# Questions at an Arginine and Phenylalanine Surface

The binder covers a patch of the target that is both positively charged and greasy. Arginines and a lysine stand among phenylalanines, with valine, leucine and tyrosine nearby. The target is a DivIVA domain-containing protein from an unclassified Pseudoclavibacter; the binder is a small three-helix protein. Structures and outcomes here are all computed: each verdict is a prediction model's opinion of the interface, not a laboratory measurement.

Target sequence: MSDLPATIFTNDRNTREESMPYTSAGSQPGPSAITSQEVLGARFRVTRFKPGYAQAAVDDFLDEITAYLQQVERGEPATSVMTVDRLRSVRFPVVRFQLGYAQDAVDDFLDDVAARLPRG

Starting binder sequence: PSPFEEYVRRRREEGLEPEREEAVPGAPPESEDDRRFIRMLVMQFYYLMRNGLLPRREEDDYYDFMEYQFREWRRARQ

The two are predicted to dock like this:
């Protein structure tokens, strides 16, 4: 199953102007690739009095990751490319005395995204 | 002993740990009543810091104490 290289994809049997291959069967991400559903399902420990990342900034970045992953999952060209360098270099404002996300929780999640980012 | 000192003692000697709170991205912000109570706790924290009544080494414990106070206050309202 996982070792069906060209036989599925190269049965260029047909058609045509469609950029549609063995589309659903052979074009899915590998088993370890992060999915948009995993990003949408993320939960983070919150901070209130200790320092944490500003929720709005983290949420906006997660939306970018989700949009990129959804485009990859659909086989579409990405309108904004997410890269390992972006994931590892992003900085969020740090907040105190208001609701934020625990910095280690966010950092660990983004490290996992970077390690499992599908090629786009 | 102060309520803060009693909190620290109980946490260390009795193993009392507050439950972790998590949020999903996009969750609604805290209520106005919540923010008002948080502001009151923060103003007390600043008073202690400004007057030299809270050593720097105890600041993390005091943040945990404020979290405990907020959660107890929120729980009591329900």
């Amino acid at each position: 199953m996982s070792d069906l290289p060209a036989t599925i994809f190269t049965n260029d049997r047909n058609t045509r102007e469609e950029s549609m291959p063995y589309t659903s069967a052979g074009s899915q991400p590998g088993p370890s690739a992060i999915t948009s559903q995993e990003v949408l399902g993320a939960r983070f420990r919150v901070t209130r009095f200790k320092p944490g990342y500003a929720q709005a900034a983290v949420d906006d970045f997660l939306d970018e990751i989700t949009a990129y992953l959804q485009q990859v999952e659909r086989g579409e060209p990405a309108t904004s490319v997410m890269t390992v360098d972006r994931l590892r270099s992003v900085r969020f404002p740090v907040v105190r005395f208001q609701l934020g996300y625990a910095q280690d929780a966010v950092d660990d999640f983004l490290d996992d995204v970077a390690a499992r980012l599908p090629r786009g | 002993p102060s309520p803060f000192e009693e909190y620290v003692r109980r946490r260390r000697e009795e193993g009392l740990e507050p439950e972790r709170e998590e949020a999903v991205p996009g969750a609604p912000p805290e209520s106005e009543d919540d923010r008002r109570f948080i502001r009151m706790l923060v103003m007390q924290f600043y008073y202690l810091m400004r007057n030299g009544l809270l050593p720097r080494r105890e600041e993390d414990d005091y943040y945990d104490f404020m979290e405990y106070q907020f959660r107890e206050w929120r729980r009591a309202r329900q």

In the starting model, the binder's loop from Arg20 to Glu30 runs beside target residues Arg43 to Arg48, with its Glu30 also reaching Leu99. Binder helices 2 and 3 cover target Phe49 and Phe97. Each variant below is compared with the parent, the best design so far.

## 1. E22F and E30N

What happens when two loop glutamates of the binder give way to an aromatic and a neutral polar residue?

Prediction: the variant is far less likely to bind, by the model, and the parent stays. In the parent, Glu22 forms a salt bridge with target Arg43, and Glu30 forms one with Arg48 while touching Leu99. The variant's placement is too uncertain to read new contacts. Losing two negative charges beside arginines is a plausible reason.

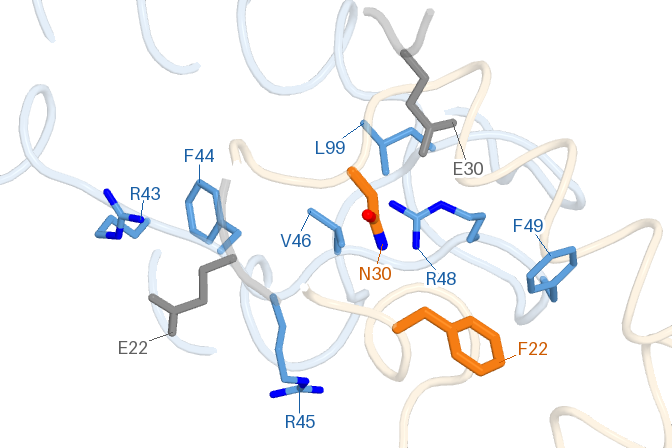
E22F and E30N laid onto the earlier pose, old side chains gray, new ones orange, and target residues including Arg43 and Arg48 blue. Each close-up shows one of several predicted models, with close polar atoms joined by dashes; only those that persist from model to model count as bonds in the text.

## 2. E30D and F45Y

Suppose loop residue 30 keeps its acid but shortens, while Phe45 on helix 2 gains a hydroxyl. Does either matter?

Prediction: the variant comes out ahead, and becomes the new parent. Asp30 keeps both the salt bridge with target Arg48 and the packing against Leu99; Tyr45 still packs on Phe97. Elsewhere, Ile38 loses its contact with Arg48, and Arg71 no longer crowds that like-charged residue. The retained contacts show what is tolerated, but not clearly why the prediction improves.

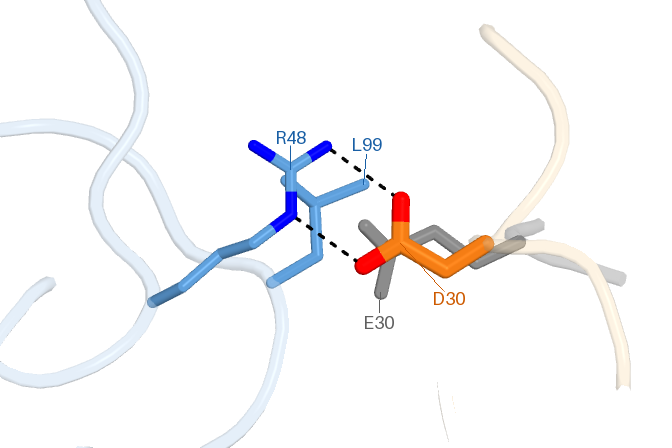
E30D beside target Arg48 and Leu99.

## 3. E22A and E67W

Can loop residue 22 be trimmed to alanine while helix 3 takes a large tryptophan at 67?

Prediction: the predicted effect is negative, so the parent stays. Glu22 had packed on target Arg43 and Phe44 and paired with Arg43's charge; Ala22 only grazes this area. Trp67 still packs on Phe49, as Glu67 did, while Arg20 loses its packing on Arg45. The missing charge at 22 may contribute, though the two substitutions arrive together.

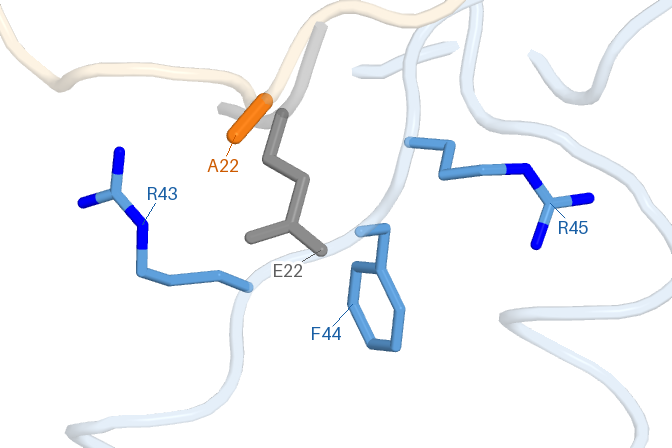
E22A near target Arg43, Phe44 and Arg45.

## 4. V24A and E67D

Both substitutions shorten a side chain, one in the loop and one on helix 3. How much can such modest trims change?

Prediction: the variant is expected to be a much weaker binder, and the parent stays. Val24 had packed on target Arg43; Ala24 makes no lasting contact. Asp67 still packs on Phe49, but the binder's whole placement shifts, and Glu22 loses its salt bridge with Arg43. Less nonpolar surface at 24 may loosen the loop, though the pair cannot be separated.

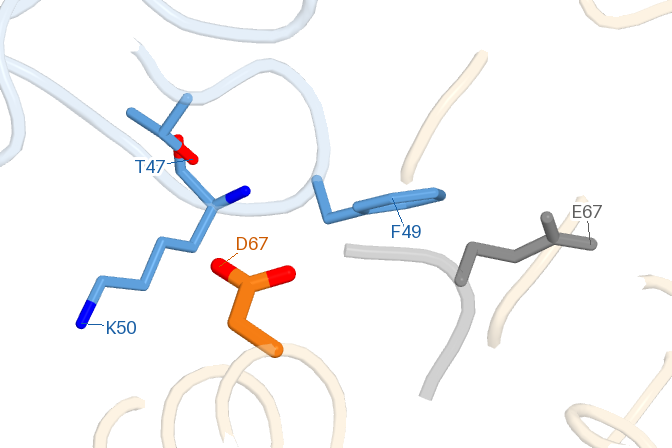
E67D with the old binder laid onto the new pose, near target Thr47, Phe49 and Lys50.

## 5. E21V and E22I

What if two neighboring loop glutamates both become nonpolar?

Prediction: the variant falls far behind in the prediction, leaving the parent in place. Glu21 had paired its backbone with target Val46 and formed a salt bridge with Arg48, while Glu22 had paired with Arg43. No trustworthy new placement emerges. Nonpolar side chains cannot replace those charge pairings, which likely matters here.

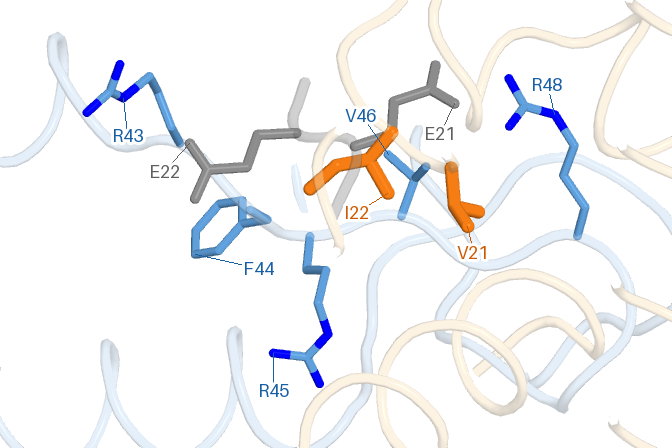
E21V and E22I laid onto the earlier pose, near target Arg43, Val46 and Arg48.

## 6. A23G and L41A

How small can the binder be at loop residue 23 and helix 2 residue 41?

Prediction: the variant is less likely to bind, by the model, and is not carried forward. Gly23 keeps the backbone hydrogen bond with target Phe44, and Ala41 still touches Phe49. Tyr63 gains packing on Phe97, but Glu22 loses its salt bridge with Arg43. Reduced nonpolar bulk may be part of the cost.

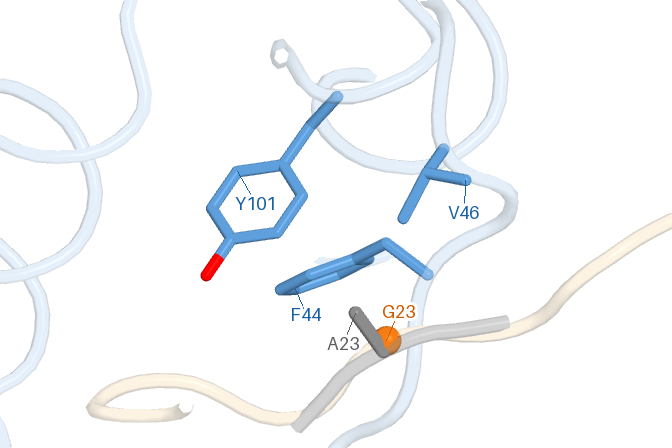
A23G near target Phe44, Val46 and Tyr101.

## 7. R20Y and V42M

Would it help to remove a positive charge from loop residue 20 and lengthen the nonpolar side chain at 42 on helix 2?

Prediction: the predicted effect is strongly negative, and the parent remains. Arg20 had packed on target Arg45 despite their like charges; Val42 had packed on Phe49 and Phe97. The model settles on no reliable placement for the variant, so the earlier contacts alone do not explain the result.

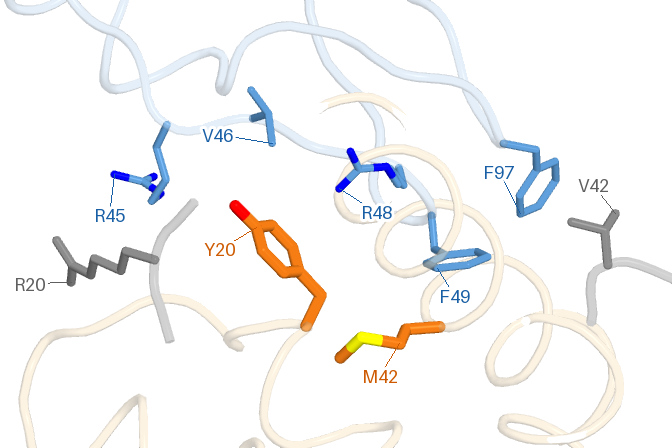
R20Y and V42M laid onto the earlier pose, near target Arg45, Phe49 and Phe97.

## 8. Y63R and E67D

On helix 3, an aromatic becomes positive and a glutamate shortens. Will the target accept that?

Prediction: the variant is expected to be a far weaker binder, so the parent stays. Tyr63 had packed on target Lys50 and hydrogen-bonded to Arg96, while Glu67 had packed on Phe49. The new contacts cannot be read with confidence. Placing Arg63 near two positive residues is a likely problem.

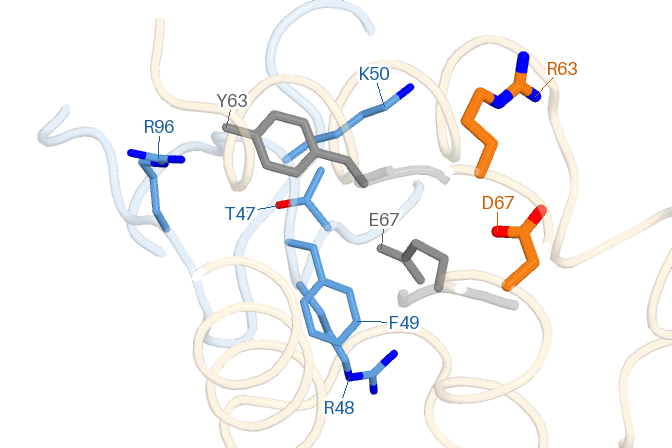
Y63R and E67D laid onto the earlier pose, near target Phe49, Lys50 and Arg96.

## 9. D30E and L41M

Now residue 30 returns to its starting glutamate, while Leu41 on helix 2 becomes methionine. Is the exchange neutral?

Prediction: the variant comes out behind, and the parent is kept. Glu30 holds the salt bridge with target Arg48 but loses packing on Leu99; Met41 stays against Phe49. Tyr63 and Met66 gain contact with Phe97, while Pro25 leaves Leu62 and Gly26 loses its backbone hydrogen bond to Asp59. The weakened loop contacts may outweigh the gains.

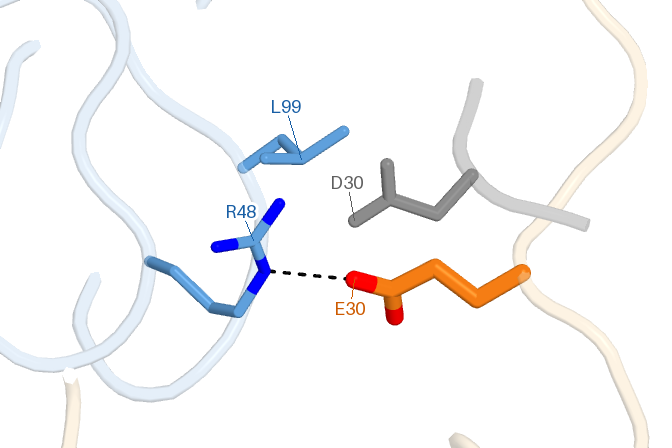
D30E near target Arg48 and Leu99.

## 10. V24G and V42E

What if residue 24 loses its side chain altogether, and a nonpolar position on helix 2 becomes acidic?

Prediction: the variant is more likely to bind, by the model, and becomes the new parent. Val24's packing on target Arg43 disappears, but Gly24's backbone hydrogen-bonds to Tyr101. Glu42 keeps Phe97 and loses Phe49. Glu22's backbone now bonds to Arg43, and Ile38 and Met66 gain packing on Phe97, though Pro25 loses Leu62. Glycine's flexibility may help the loop settle; the separate contributions remain unknown.

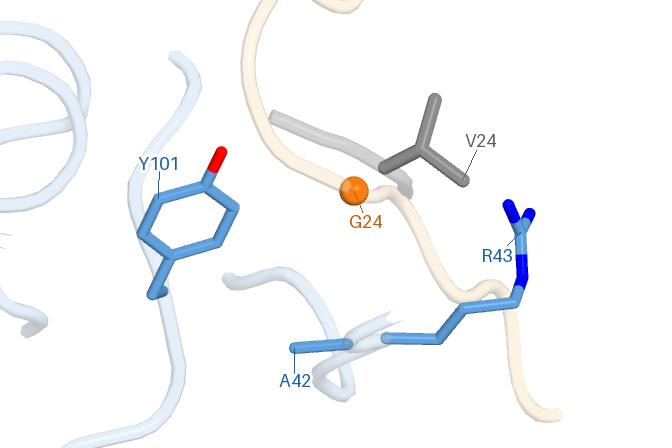
V24G near target Ala42, Arg43 and Tyr101.

## 11. Y46W and R74Y

Can a larger aromatic replace Tyr46 on helix 2 while Arg74 on helix 3 gives up its charge?

Prediction: the variant drops far behind in the prediction, and the parent stands. Tyr46 had packed on target Phe97, and Arg74 had sat near like-charged Arg48. Easing that repulsion does not rescue the pair. With no dependable placement, the contacts leave the cause open.

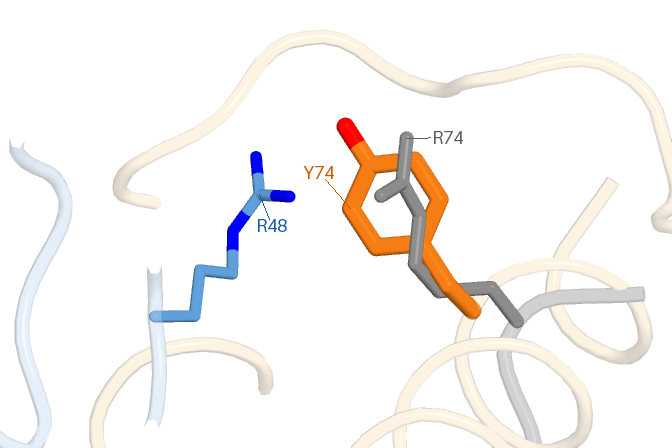
R74Y laid onto the earlier pose, near target Arg48.

## 12. I38R and M40L

Helix 2 receives a positive charge at 38 and a nonpolar swap at 40. Which would you watch?

Prediction: the predicted effect is strongly negative, and the parent stays. Ile38 had packed on target Phe49 and Phe97. Arg38 still meets Phe49 and adds Gln98 and Arg48, but loses Phe97. Residue 40 has no steady target contact in either version. Like charge beside Arg48 is the likelier trouble.

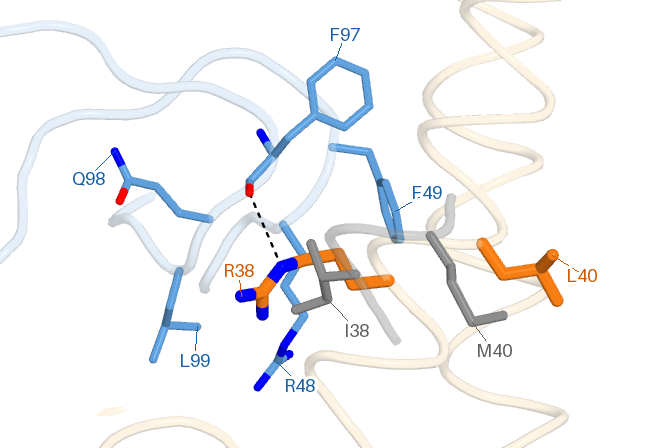
I38R and M40L near target Arg48, Phe49 and Phe97.

## 13. E22Q and P25L

Glutamine resembles glutamate without its charge, and leucine offers more flexibility than proline. Can the loop take both?

Prediction: the variant is far less likely to bind, by the model; the parent is retained. Glu22 had packed on target Phe44 and Arg45, with its backbone bonded to Arg43, while Pro25 had only skimmed its neighbors. The new placement is unreliable. Losing negative charge near these arginines may hurt, but P25L could matter too.

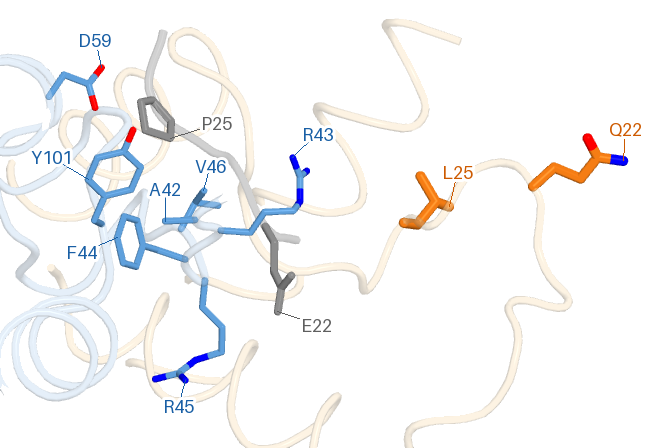
E22Q and P25L laid onto the earlier pose, near target Arg43, Phe44, Arg45 and Tyr101.

## 14. G24Y and E67N

Is there room for a large aromatic at loop residue 24, with a neutral residue at 67 on helix 3?

Prediction: the variant is expected to be a much weaker binder, and the parent remains. Gly24's backbone had bonded to target Tyr101, and Glu67 had packed on Phe49. Neither new contact can be trusted. Tyrosine's bulk may disturb the close loop, though E67N shares the uncertainty.

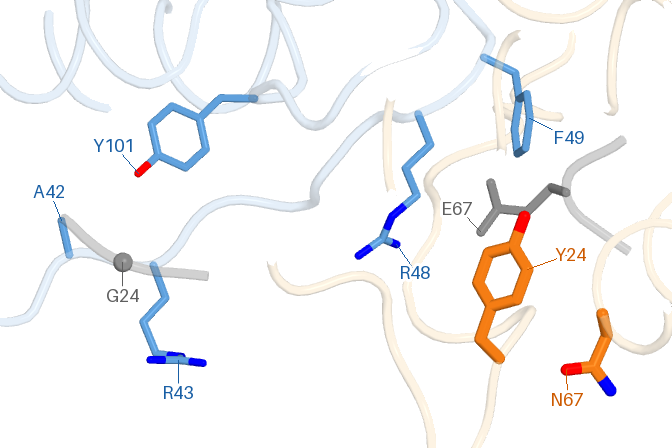
G24Y and E67N laid onto the earlier pose, near target Arg43, Phe49 and Tyr101.

## 15. A23V and D34E

What can a slightly larger nonpolar residue do at loop position 23, alongside a longer acid at 34 on helix 2?

Prediction: the variant comes out ahead and becomes the new parent. Val23 keeps the backbone hydrogen bond with target Phe44 and adds packing on Val46 and Tyr101. Residue 34 has no steady contact before or after. Pro25 regains Leu62, while Gly24 loses its backbone bond to Tyr101. Val23's added nonpolar contact is a reasonable explanation, though not an isolated one.

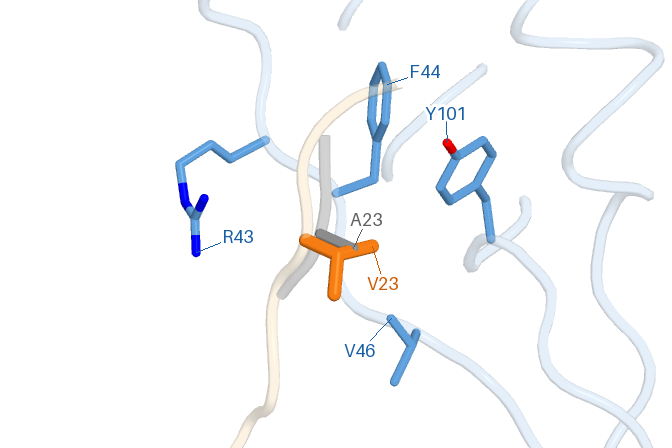
A23V near target Phe44, Val46 and Tyr101.

## 16. R20Y and F70M

Tyrosine is offered again at loop residue 20, this time with methionine replacing Phe70 on helix 3. Does the new company help?

Prediction: the predicted effect is negative, so the parent stays. Tyr20 keeps packing on target Arg45 and removes the like charge. Met70 keeps Phe49 but loses Arg48. Giving up the aromatic ring at 70 may explain part of the decline.

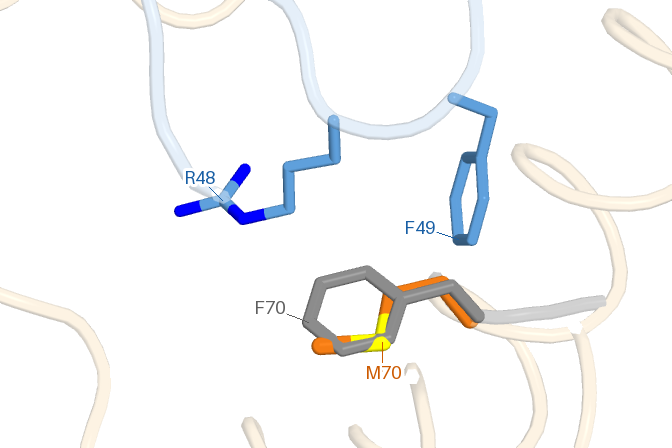
F70M near target Arg48 and Phe49.

## 17. P25I and Y63W

Could isoleucine replace the loop proline while tryptophan replaces Tyr63 on helix 3?

Prediction: the variant is far less likely to bind, by the model, and the parent is kept. Pro25 had packed on target Leu62; Tyr63 had packed on Phe49 and Lys50 and hydrogen-bonded to Arg96. The variant has no dependable placement. Tryptophan lacks tyrosine's hydroxyl, a possible loss, but P25I is not excluded.

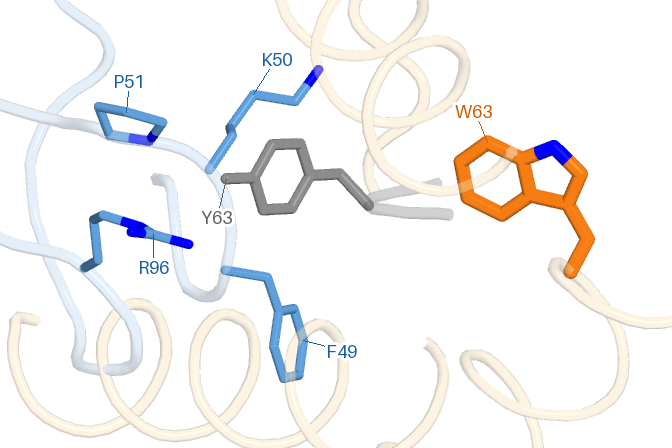
Y63W laid onto the earlier pose, near target Phe49, Lys50 and Arg96.

## 18. G24V and L41N

Valine returns to loop residue 24, and helix 2 gains a polar asparagine at 41. Does the old residue still fit?

Prediction: the variant finishes far behind in the prediction, and the parent stays. Gly24 had only brushed target Ala42, Arg43 and Tyr101, whereas Leu41 had packed on Phe49. The new arrangement is unclear. Polar Asn41 is a poorer match for Phe49, which may contribute.

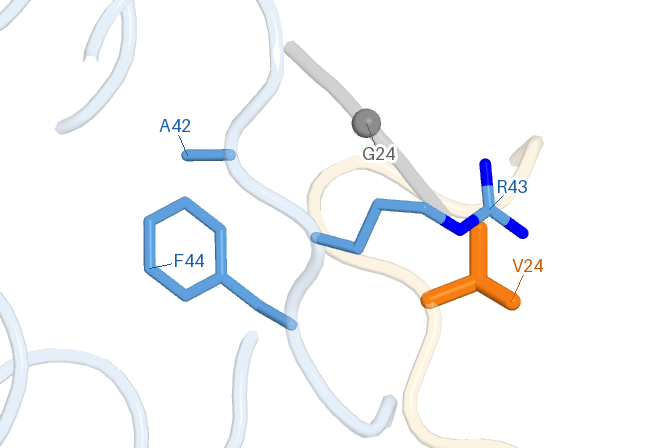
G24V laid onto the earlier pose, near target Ala42, Arg43 and Phe44.

## 19. V23E and P28I

With arginines nearby, would another loop glutamate help at 23, joined by isoleucine at 28?

Prediction: the variant is expected to be a far weaker binder, leaving the parent unchanged. Glu23 retains the backbone hydrogen bond with target Phe44 and packing on Val46, but loses Tyr101 and gains no salt bridge. Residue 28 merely skims Leu99 in both versions. A charge where a nonpolar side chain had packed is a plausible fault.

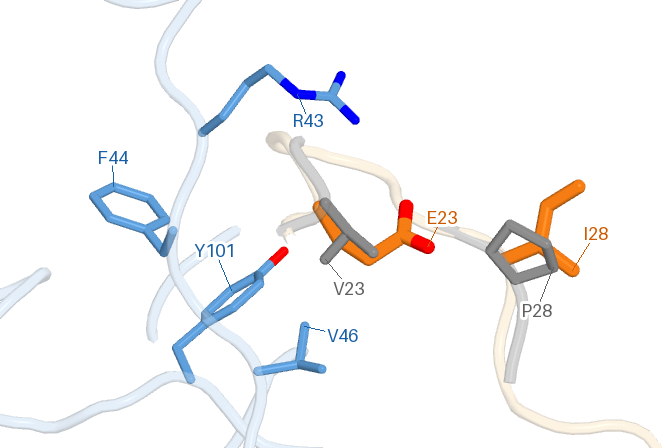
V23E and P28I near target Phe44, Val46 and Tyr101.

## The design that remains

The best design is the variant from question 15. It carries A23V, V24G, E30D, D34E, V42E and F45Y, and is predicted to bind far better than the start.

Final binder sequence: PSPFEEYVRRRREEGLEPEREEVGPGAPPDSEDERRFIRMLEMQYYYLMRNGLLPRREEDDYYDFMEYQFREWRRARQ

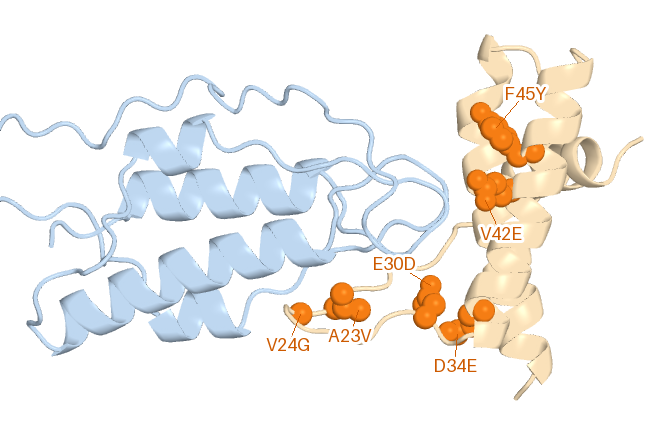
The whole final complex, target pale blue and binder pale orange, with side chains that differ from the start shown as orange spheres.

## What this target wants from a binder

The predictions favor acids facing the target's arginines. Keep Glu21 and Glu22, and keep an acid at 30; every variant neutralizing them falls behind, though always with a second substitution. More acid is not automatically better: position 23 favors valine, whose side chain packs on Val46 and Tyr101. Glycine at 24 and proline at 25 belong to the best design, and the alternatives tried from it fare worse in pairs.

Against Phe49 and Phe97, favor nonpolar Ile38 and Leu41, and aromatic Tyr45, Tyr46 and Phe70. Tyr63 suits a mixed site, packing on Phe49 and Lys50 while bonding to Arg96. Glu42 is accepted beside Phe97, so not every position there must be nonpolar. Keep Glu67 too: its replacements all fall behind, but never alone.

Avoid new positive charge at 38 or 63, and bulk at 24. Do not assume that removing Arg20 or Arg74 will help merely because target arginines are close; neither variant group supports that. Since the substitutions came in pairs, these are leads for single-change tests, not settled rules.